How can a small protein grip a surface where charged arginines and glutamates lie beside nonpolar valine and methionine? Burying nonpolar atoms pays, but any polar group stripped of water needs a new partner. This is the problem that a rhodanese-related sulfurtransferase from Rhodobacterales poses for a 64-residue minibinder.

Target: MKRLLLALAAAVQVVAPAARAGDVVTLAPAAQDLERGEALVVDIREPSEWRETGVLPNAVLVPFRDADSFLAQVGPRLKPGQPIALICRSGRRSAAAAAAIAGRSEHPVVNVAGGMVRLMHEGYRPAPCPVC

Starting binder: PIMTFFEFLRREEERRRAAGLPAENPEEAFGDDSPESIRRGNEYMRMWLEYVREEEKKREEKKQ

Folding the sequences together gives this model.
Amino acid sequence: MKRLLLALAAAVQVVAPAARAGDVVTLAPAAQDLERGEALVVDIREPSEWRETGVLPNAVLVPFRDADSFLAQVGPRLKPGQPIALICRSGRRSAAAAAAIAGRSEHPVVNVAGGMVRLMHEGYRPAPCPVC
Amino acid sequence: PIMTFFEFLRREEERRRAAGLPAENPEEAFGDDSPESIRRGNEYMRMWLEYVREEEKKREEKKQ
């Protein structure tokens, strides 16, 4: 019997948590997943923080003030059904912001657990802020 | 090897103690989001990025 090497291309489907409009899901994605994923990543920190530490290069940079002003700024950048992924320094401000916009947005909301500091603990080096 | 951010924070704590500086656990800067904690935490993050940049520069010079 001849040896036939079958390359099993295991299509690992990343099962995204079932996020509905108005729901918040807390996830701990790697920086690579945030850069390549479908979510609109929004860095809600203050501009001085972007300058000091850098940012994810694909992130929309919008400081969180309140839910209404935030959604007005982010809304034009969203595709239909696109999740909003909120990231801050350590995950606490983004959790509060996610809760504040939950139920006010037709888009699923993702809180990025551990924030920028977790990404850096995992070895990620943020890029220089392009608008700073 | 280049230290991770976590290893860098531990070394910075030890350096401060050895230099007789006020006791400070750098990880406490990430325990809350007070203005002081945010300022201090971001400073540690900046310091690590500078360290990484300098280490990479040294390695490139060594290859030449």
């Amino acid at each position: 019997m001849k040896r036939l090497l079958l390359a099993l291309a295991a299509a690992v489907q990343v099962v995204a948590p079932a996020a509905r409009a108005g729901d918040v899901v807390t996830l701990a994605p790697a920086a690579q997943d945030l850069e390549r994923g479908e979510a609109l990543v929004v860095d809600i920190r203050e501009p001085s923080e972007w300058r000091e530490t850098g940012v994810l290069p694909n992130a929309v940079l919008v400081p969180f003030r309140d839910a209404d002003s935030f959604l007005a700024q982010v809304g034009p950048r969203l595709k239909p059904g696109q999740p909003i992924a909120l990231i801050c320094r350590s995950g606490r401000r983004s959790a509060a912001a996610a809760a504040a916009i939950a139920g006010r947005s037709e888009h699923p909301v993702v809180n990025v657990a551990g924030g920028m500091v977790r990404l850096m603990h995992e070895g990620y080096r943020p890029a220089p802020c392009p608008v700073c | 090897p280049i230290m991770t951010f976590f290893e860098f924070l531990r070394r910075e704590e030890e350096r401060r103690r050895a230099a007789g500086l006020p006791a400070e656990n750098p990880e406490e800067a990430f325990g809350d989001d007070s203005p002081e904690s945010i300022r201090r935490g971001n400073e540690y993050m900046r310091m690590w990025l500078e360290y990484v940049r300098e280490e990479e520069k040294k390695r490139e010079e060594k290859k030449q």

All structures and outcomes here are computed predictions, not measurements. Each step modifies the reference, the best design so far, and is compared with it.

## Step 1: F5W/F30L/V52T

Binder Phe5 packs on target Val117, Met120 and His121, Phe30 meets Val117 and Arg92, and Val52 rests on Arg125. What does F5W/F30L/V52T do?

Prediction: The modelled interface deteriorates sharply, with no reliable pose. Three nonpolar contacts change together, so none can be singled out.

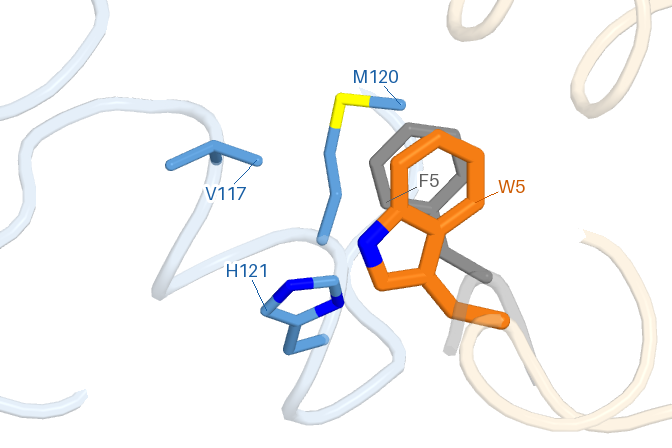
F5W overlaid on the reference pose near target Val117, Met120 and His121, with old side chains gray, new ones orange and target residues blue. These views use one predicted model apiece and draw its polar contacts as dashes; the text follows the consensus of the predictions, so the two can differ.

## Step 2: F30Y/G31N/E56R

Besides Phe30, this step alters binder Gly31, which grazes target Arg92, and Glu56, which pairs with Arg125. How does F30Y/G31N/E56R fare?

Prediction: Predicted affinity is far lower, and placement becomes uncertain. Arg56 could repel target Arg125, though the other substitutions may matter too.

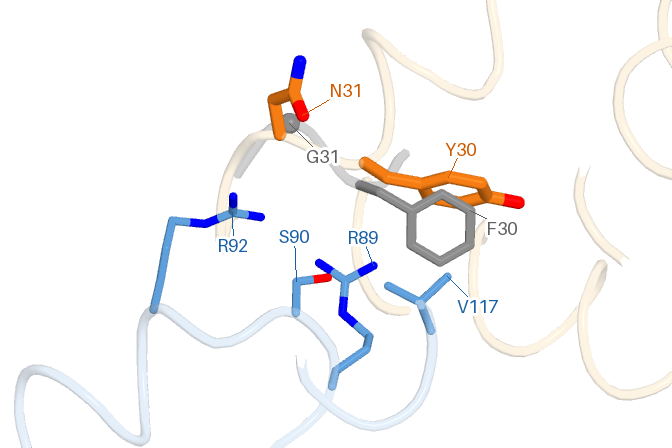
F30Y/G31N overlaid on the reference pose near target Arg89, Arg92 and Val117.

## Step 3: N42I

Binder Asn42, in helix 3, hydrogen-bonds to target Glu49 and packs on Glu49, Glu52 and Thr53. What follows from N42I?

Prediction: It is predicted to stabilize the complex and becomes the reference. Ile42 touches the same three residues without the hydrogen bond. Covering their carbon atoms probably outweighs that loss.

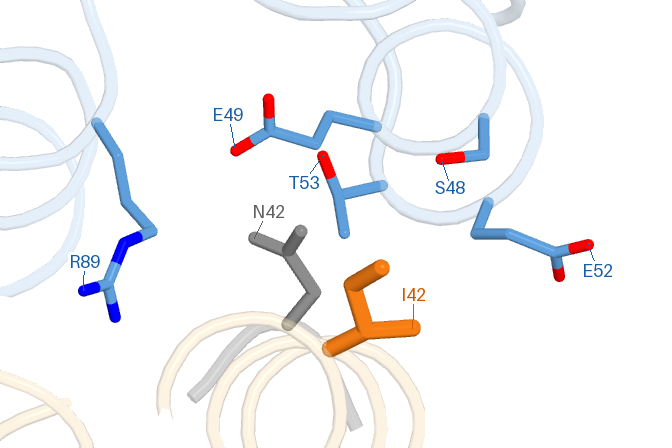
N42I with target Glu49, Glu52 and Thr53.

## Step 4: F6L/G31A/E43K

Binder Phe6 packs on target His121 and makes a backbone hydrogen bond with it. Gly31 skims Arg92, and Glu43 has no consistent partner. What about F6L/G31A/E43K?

Prediction: The modelled interface improves, and all three carry forward. Leu6 still packs on His121, though this model lacks the hydrogen bond, and Ala31 and Lys43 add no contacts. The source of the gain is unclear.

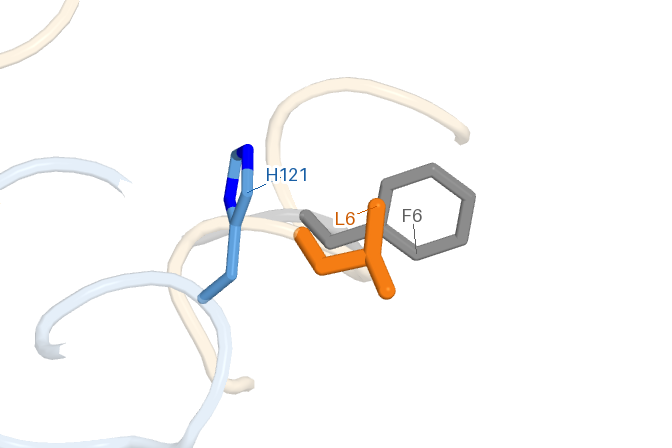
F6L beside target His121.

## Step 5: F5I

Binder Phe5, in helix 1, packs on target Met120 and His121 and shares a main-chain hydrogen bond with Met120. What is the effect of F5I?

Prediction: It is predicted to be strongly deleterious, leaving no dependable pose. A shorter, branched side chain probably cannot replace the flat ring.

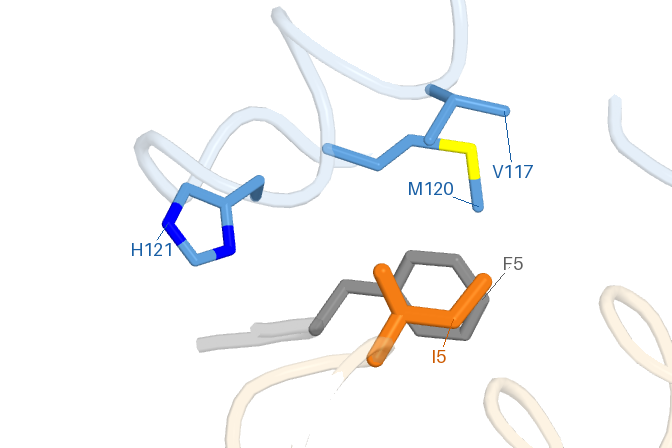
F5I near target Val117, Met120 and His121.

## Step 6: F30E/D33Y/I42N

Binder Phe30 packs on target Arg89 and Val117, Asp33 pairs with Arg89 and Arg93, and Ile42 covers Glu52 and Thr53. How does F30E/D33Y/I42N compare?

Prediction: The complex is predicted to be greatly destabilized, with no clear pose. Losing the ring, the salt bridges and the gain from step 3 could each contribute.

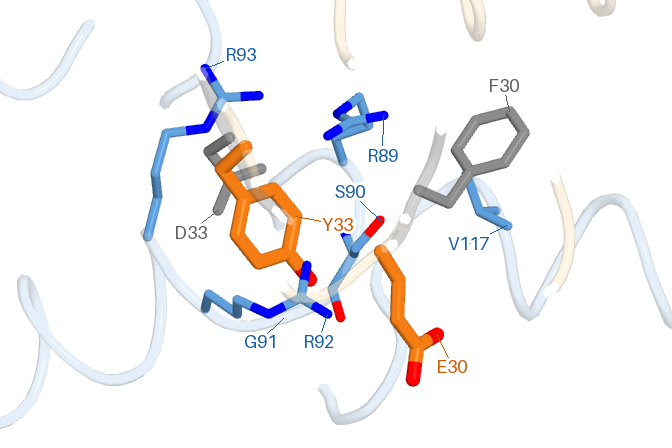
F30E/D33Y overlaid on the reference pose near target Arg89, Arg92, Arg93 and Val117.

## Step 7: T4V

Binder Thr4, in a loop, hydrogen-bonds to the backbone of target His121 and touches Gly123. What happens with T4V, which swaps hydroxyl for methyl?

Prediction: Predicted affinity is much lower. Val4 merely packs on His121, while Phe5 loses His121 and Ile42 loses Thr53. The hydroxyl likely holds this end of the binder in place.

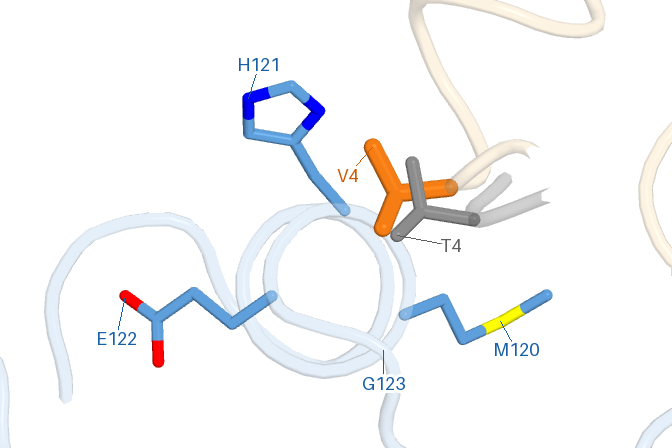
T4V with target His121 and Gly123.

## Step 8: F30Y

Binder Phe30, in helix 2, lies on target Arg89 and Val117 and makes a backbone hydrogen bond to Arg92. What does F30Y do alone?

Prediction: This substitution is predicted to be highly deleterious, and no pose is trustworthy. The added hydroxyl may be costly to bury near Val117.

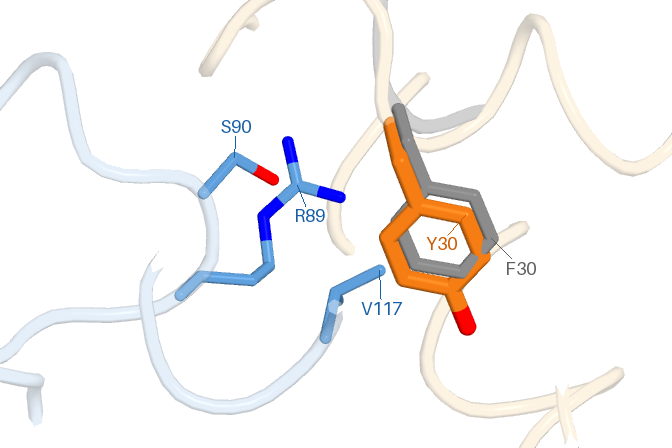
F30Y overlaid on the reference pose near target Arg89, Ser90 and Val117.

## Step 9: F5D

Binder Phe5 sits against target Met120 and His121. How does F5D change things?

Prediction: The modelled interface deteriorates severely, and the binder finds no definite position. A small, charged side chain presumably suits this nonpolar patch poorly.

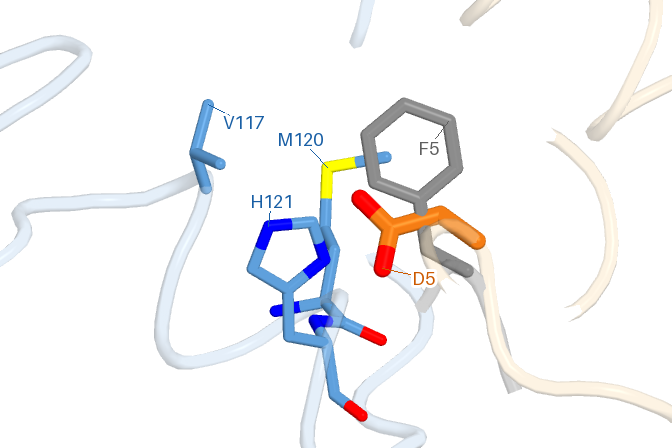
F5D overlaid on the reference pose near target Val117, Met120 and His121.

## Step 10: N25S/A29L/R59E

Binder Ala29 makes a backbone hydrogen bond to target Arg89, while Asn25 and Arg59 have no lasting target contacts. Where does N25S/A29L/R59E lead?

Prediction: Predicted affinity is higher, making this the reference. Leu29 only brushes Arg89, Ser25 and Glu59 lack partners, and Asp33 loses its salt bridge with Arg93. The contacts do not explain the gain, though a more negative binder may suit this arginine-rich site.

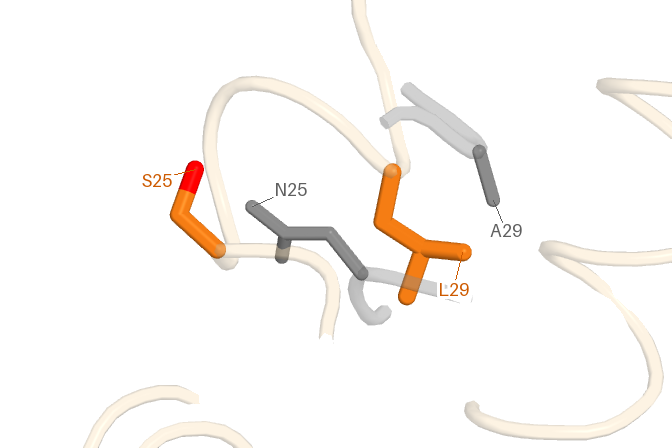
N25S/A29L, with no target residue close enough to draw.

## Step 11: L6F

Binder Leu6 now both packs on target His121 and makes a backbone hydrogen bond with it. What does restoring the original residue with L6F do?

Prediction: It is predicted to destabilize the complex considerably. Phe6 keeps packing on His121, and both it and Phe5 reach Val117, but the hydrogen bonds of binder residues 4, 5 and 6 disappear. The larger ring probably displaces this segment, suggesting that leucine contributed in step 4.

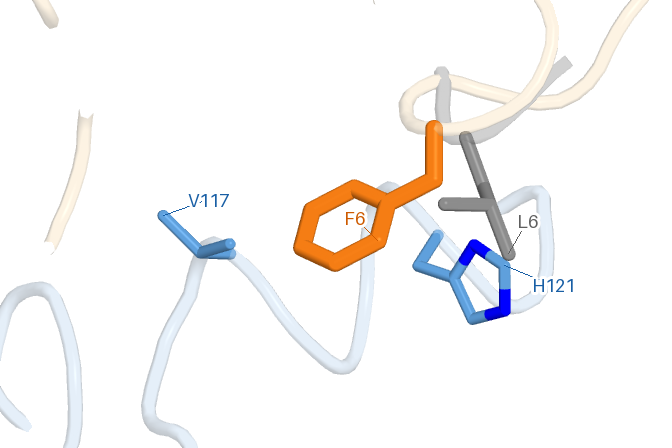
L6F with target Val117 and His121.

## Step 12: F5I/G41L/M45L

Binder Phe5 engages target Met120 and His121, Gly41 lies near Arg89, and Met45 spans Thr53, Val117 and Met120. What comes of F5I/G41L/M45L?

Prediction: Predicted affinity is far lower. The binder adopts a different pose in which none of the new residues holds a contact. F5I is harmful alone in step 5, so the leucines cannot be judged.

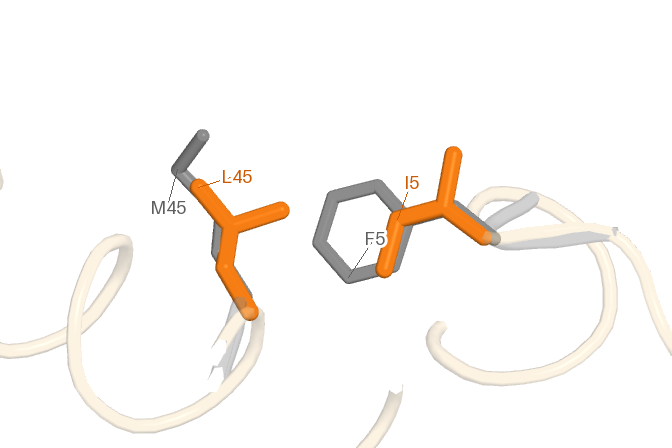
F5I/M45L, with the old binder overlaid on the new pose and no target residue close enough to draw.

## Step 13: T4L/D33Y/L49N

Binder Thr4 hydrogen-bonds to target His121, Asp33 pairs with Arg89 and Arg92, and Leu49 packs on Thr53. How does T4L/D33Y/L49N perform?

Prediction: The set is predicted to be very deleterious, yielding no credible pose. It removes a hydroxyl, a charge and a nonpolar contact, and their shares cannot be separated.

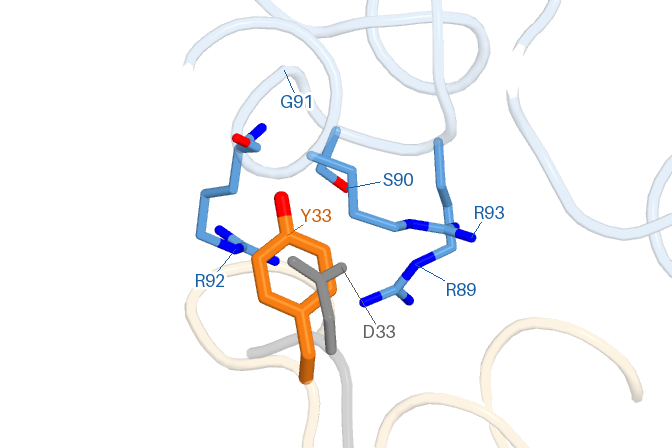
D33Y overlaid on the reference pose near target Arg89, Arg92 and Arg93.

## Step 14: F30Y/A31S/D32E

Binder Phe30 packs on target Arg89 and Val117, Ala31 grazes Arg92, and Asp32 makes backbone hydrogen bonds to both arginines. What is expected of F30Y/A31S/D32E?

Prediction: The modelled interface deteriorates markedly. All three positions keep their contacts, although Leu6 loses its hydrogen bond to His121. The contacts explain little, but step 8 makes Tyr30 a suspect.

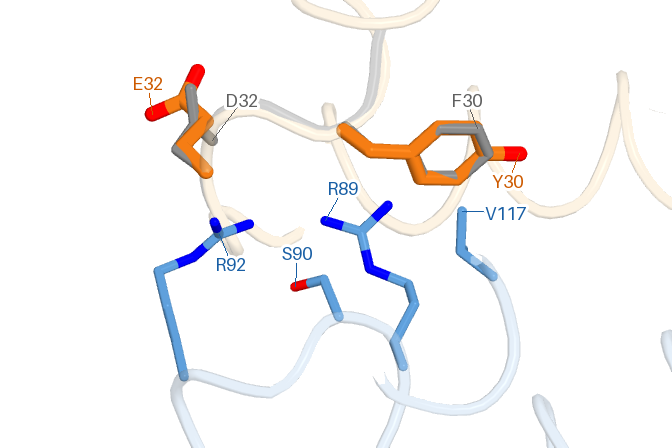
F30Y/D32E with target Arg89, Arg92 and Val117.

## Step 15: I38L

Binder Ile38, in helix 3, packs on target Glu49 and Arg89. What does changing to its isomer with I38L do?

Prediction: The complex is predicted to be much less stable. The pose shifts and Leu38 has no consistent contact, so the position of the branch probably matters.

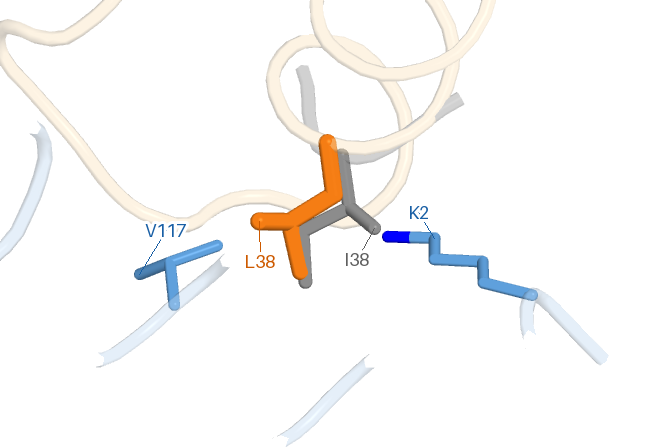
I38L, with the old binder overlaid on the new pose and target Lys2 and Val117 drawn.

## Step 16: D33S

Binder Asp33, in a loop, forms salt bridges with target Arg89 and Arg92. What results from D33S?

Prediction: Predicted affinity falls steeply, and the pose is unresolved. Serine is polar but neutral, so the negative charge is probably what counts.

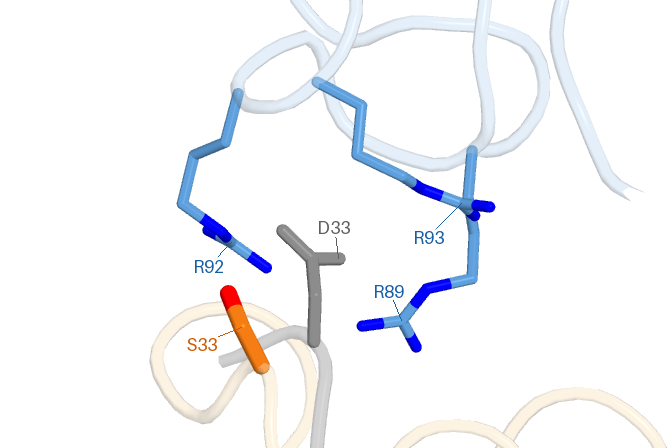
D33S overlaid on the reference pose near target Arg89, Arg92 and Arg93.

## What the target wants

The best design comes from step 10 and carries F6L/N25S/A29L/G31A/N42I/E43K/R59E. Its interface is confidently modelled, and its predicted affinity is far higher than at the start.

Final binder: PIMTFLEFLRREEERRRAAGLPAESPEELFADDSPESIRRGIKYMRMWLEYVREEEKKEEEKKQ

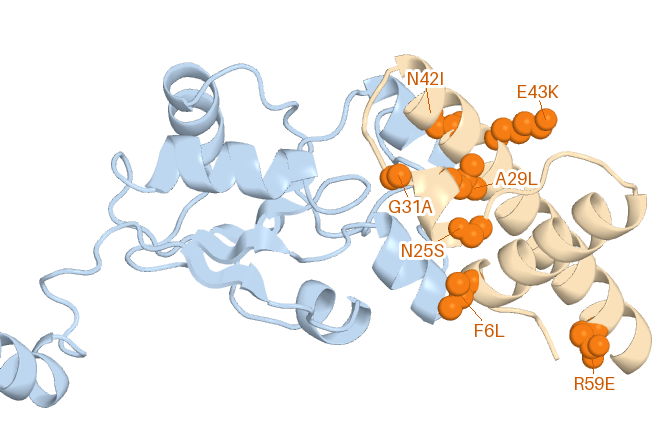
The final complex, with the target pale blue, the binder pale orange and side chains that differ from the start as orange spheres.

Around target Met120 and His121, the predictions favor a hydroxyl at binder position 4, phenylalanine at 5 and leucine at 6. At target Arg89 and Arg92, they favor binder Phe30, which also covers Val117, and a negative Asp33, supported by backbone hydrogen bonds involving Asp32. Along target Glu49, Glu52 and Thr53, they favor isoleucine at binder positions 38 and 42.

Binder Met45, Trp48, Leu49 and Val52 add nonpolar packing, while Arg46 and Glu56 pair with target Glu52 and Arg125, respectively. None of these is tested alone.

The predictions disfavor removing the hydroxyl at binder position 4, the ring at 5 or the charge at 33. They also warn against seemingly conservative swaps: phenylalanine at 6, tyrosine at 30 and leucine at 38.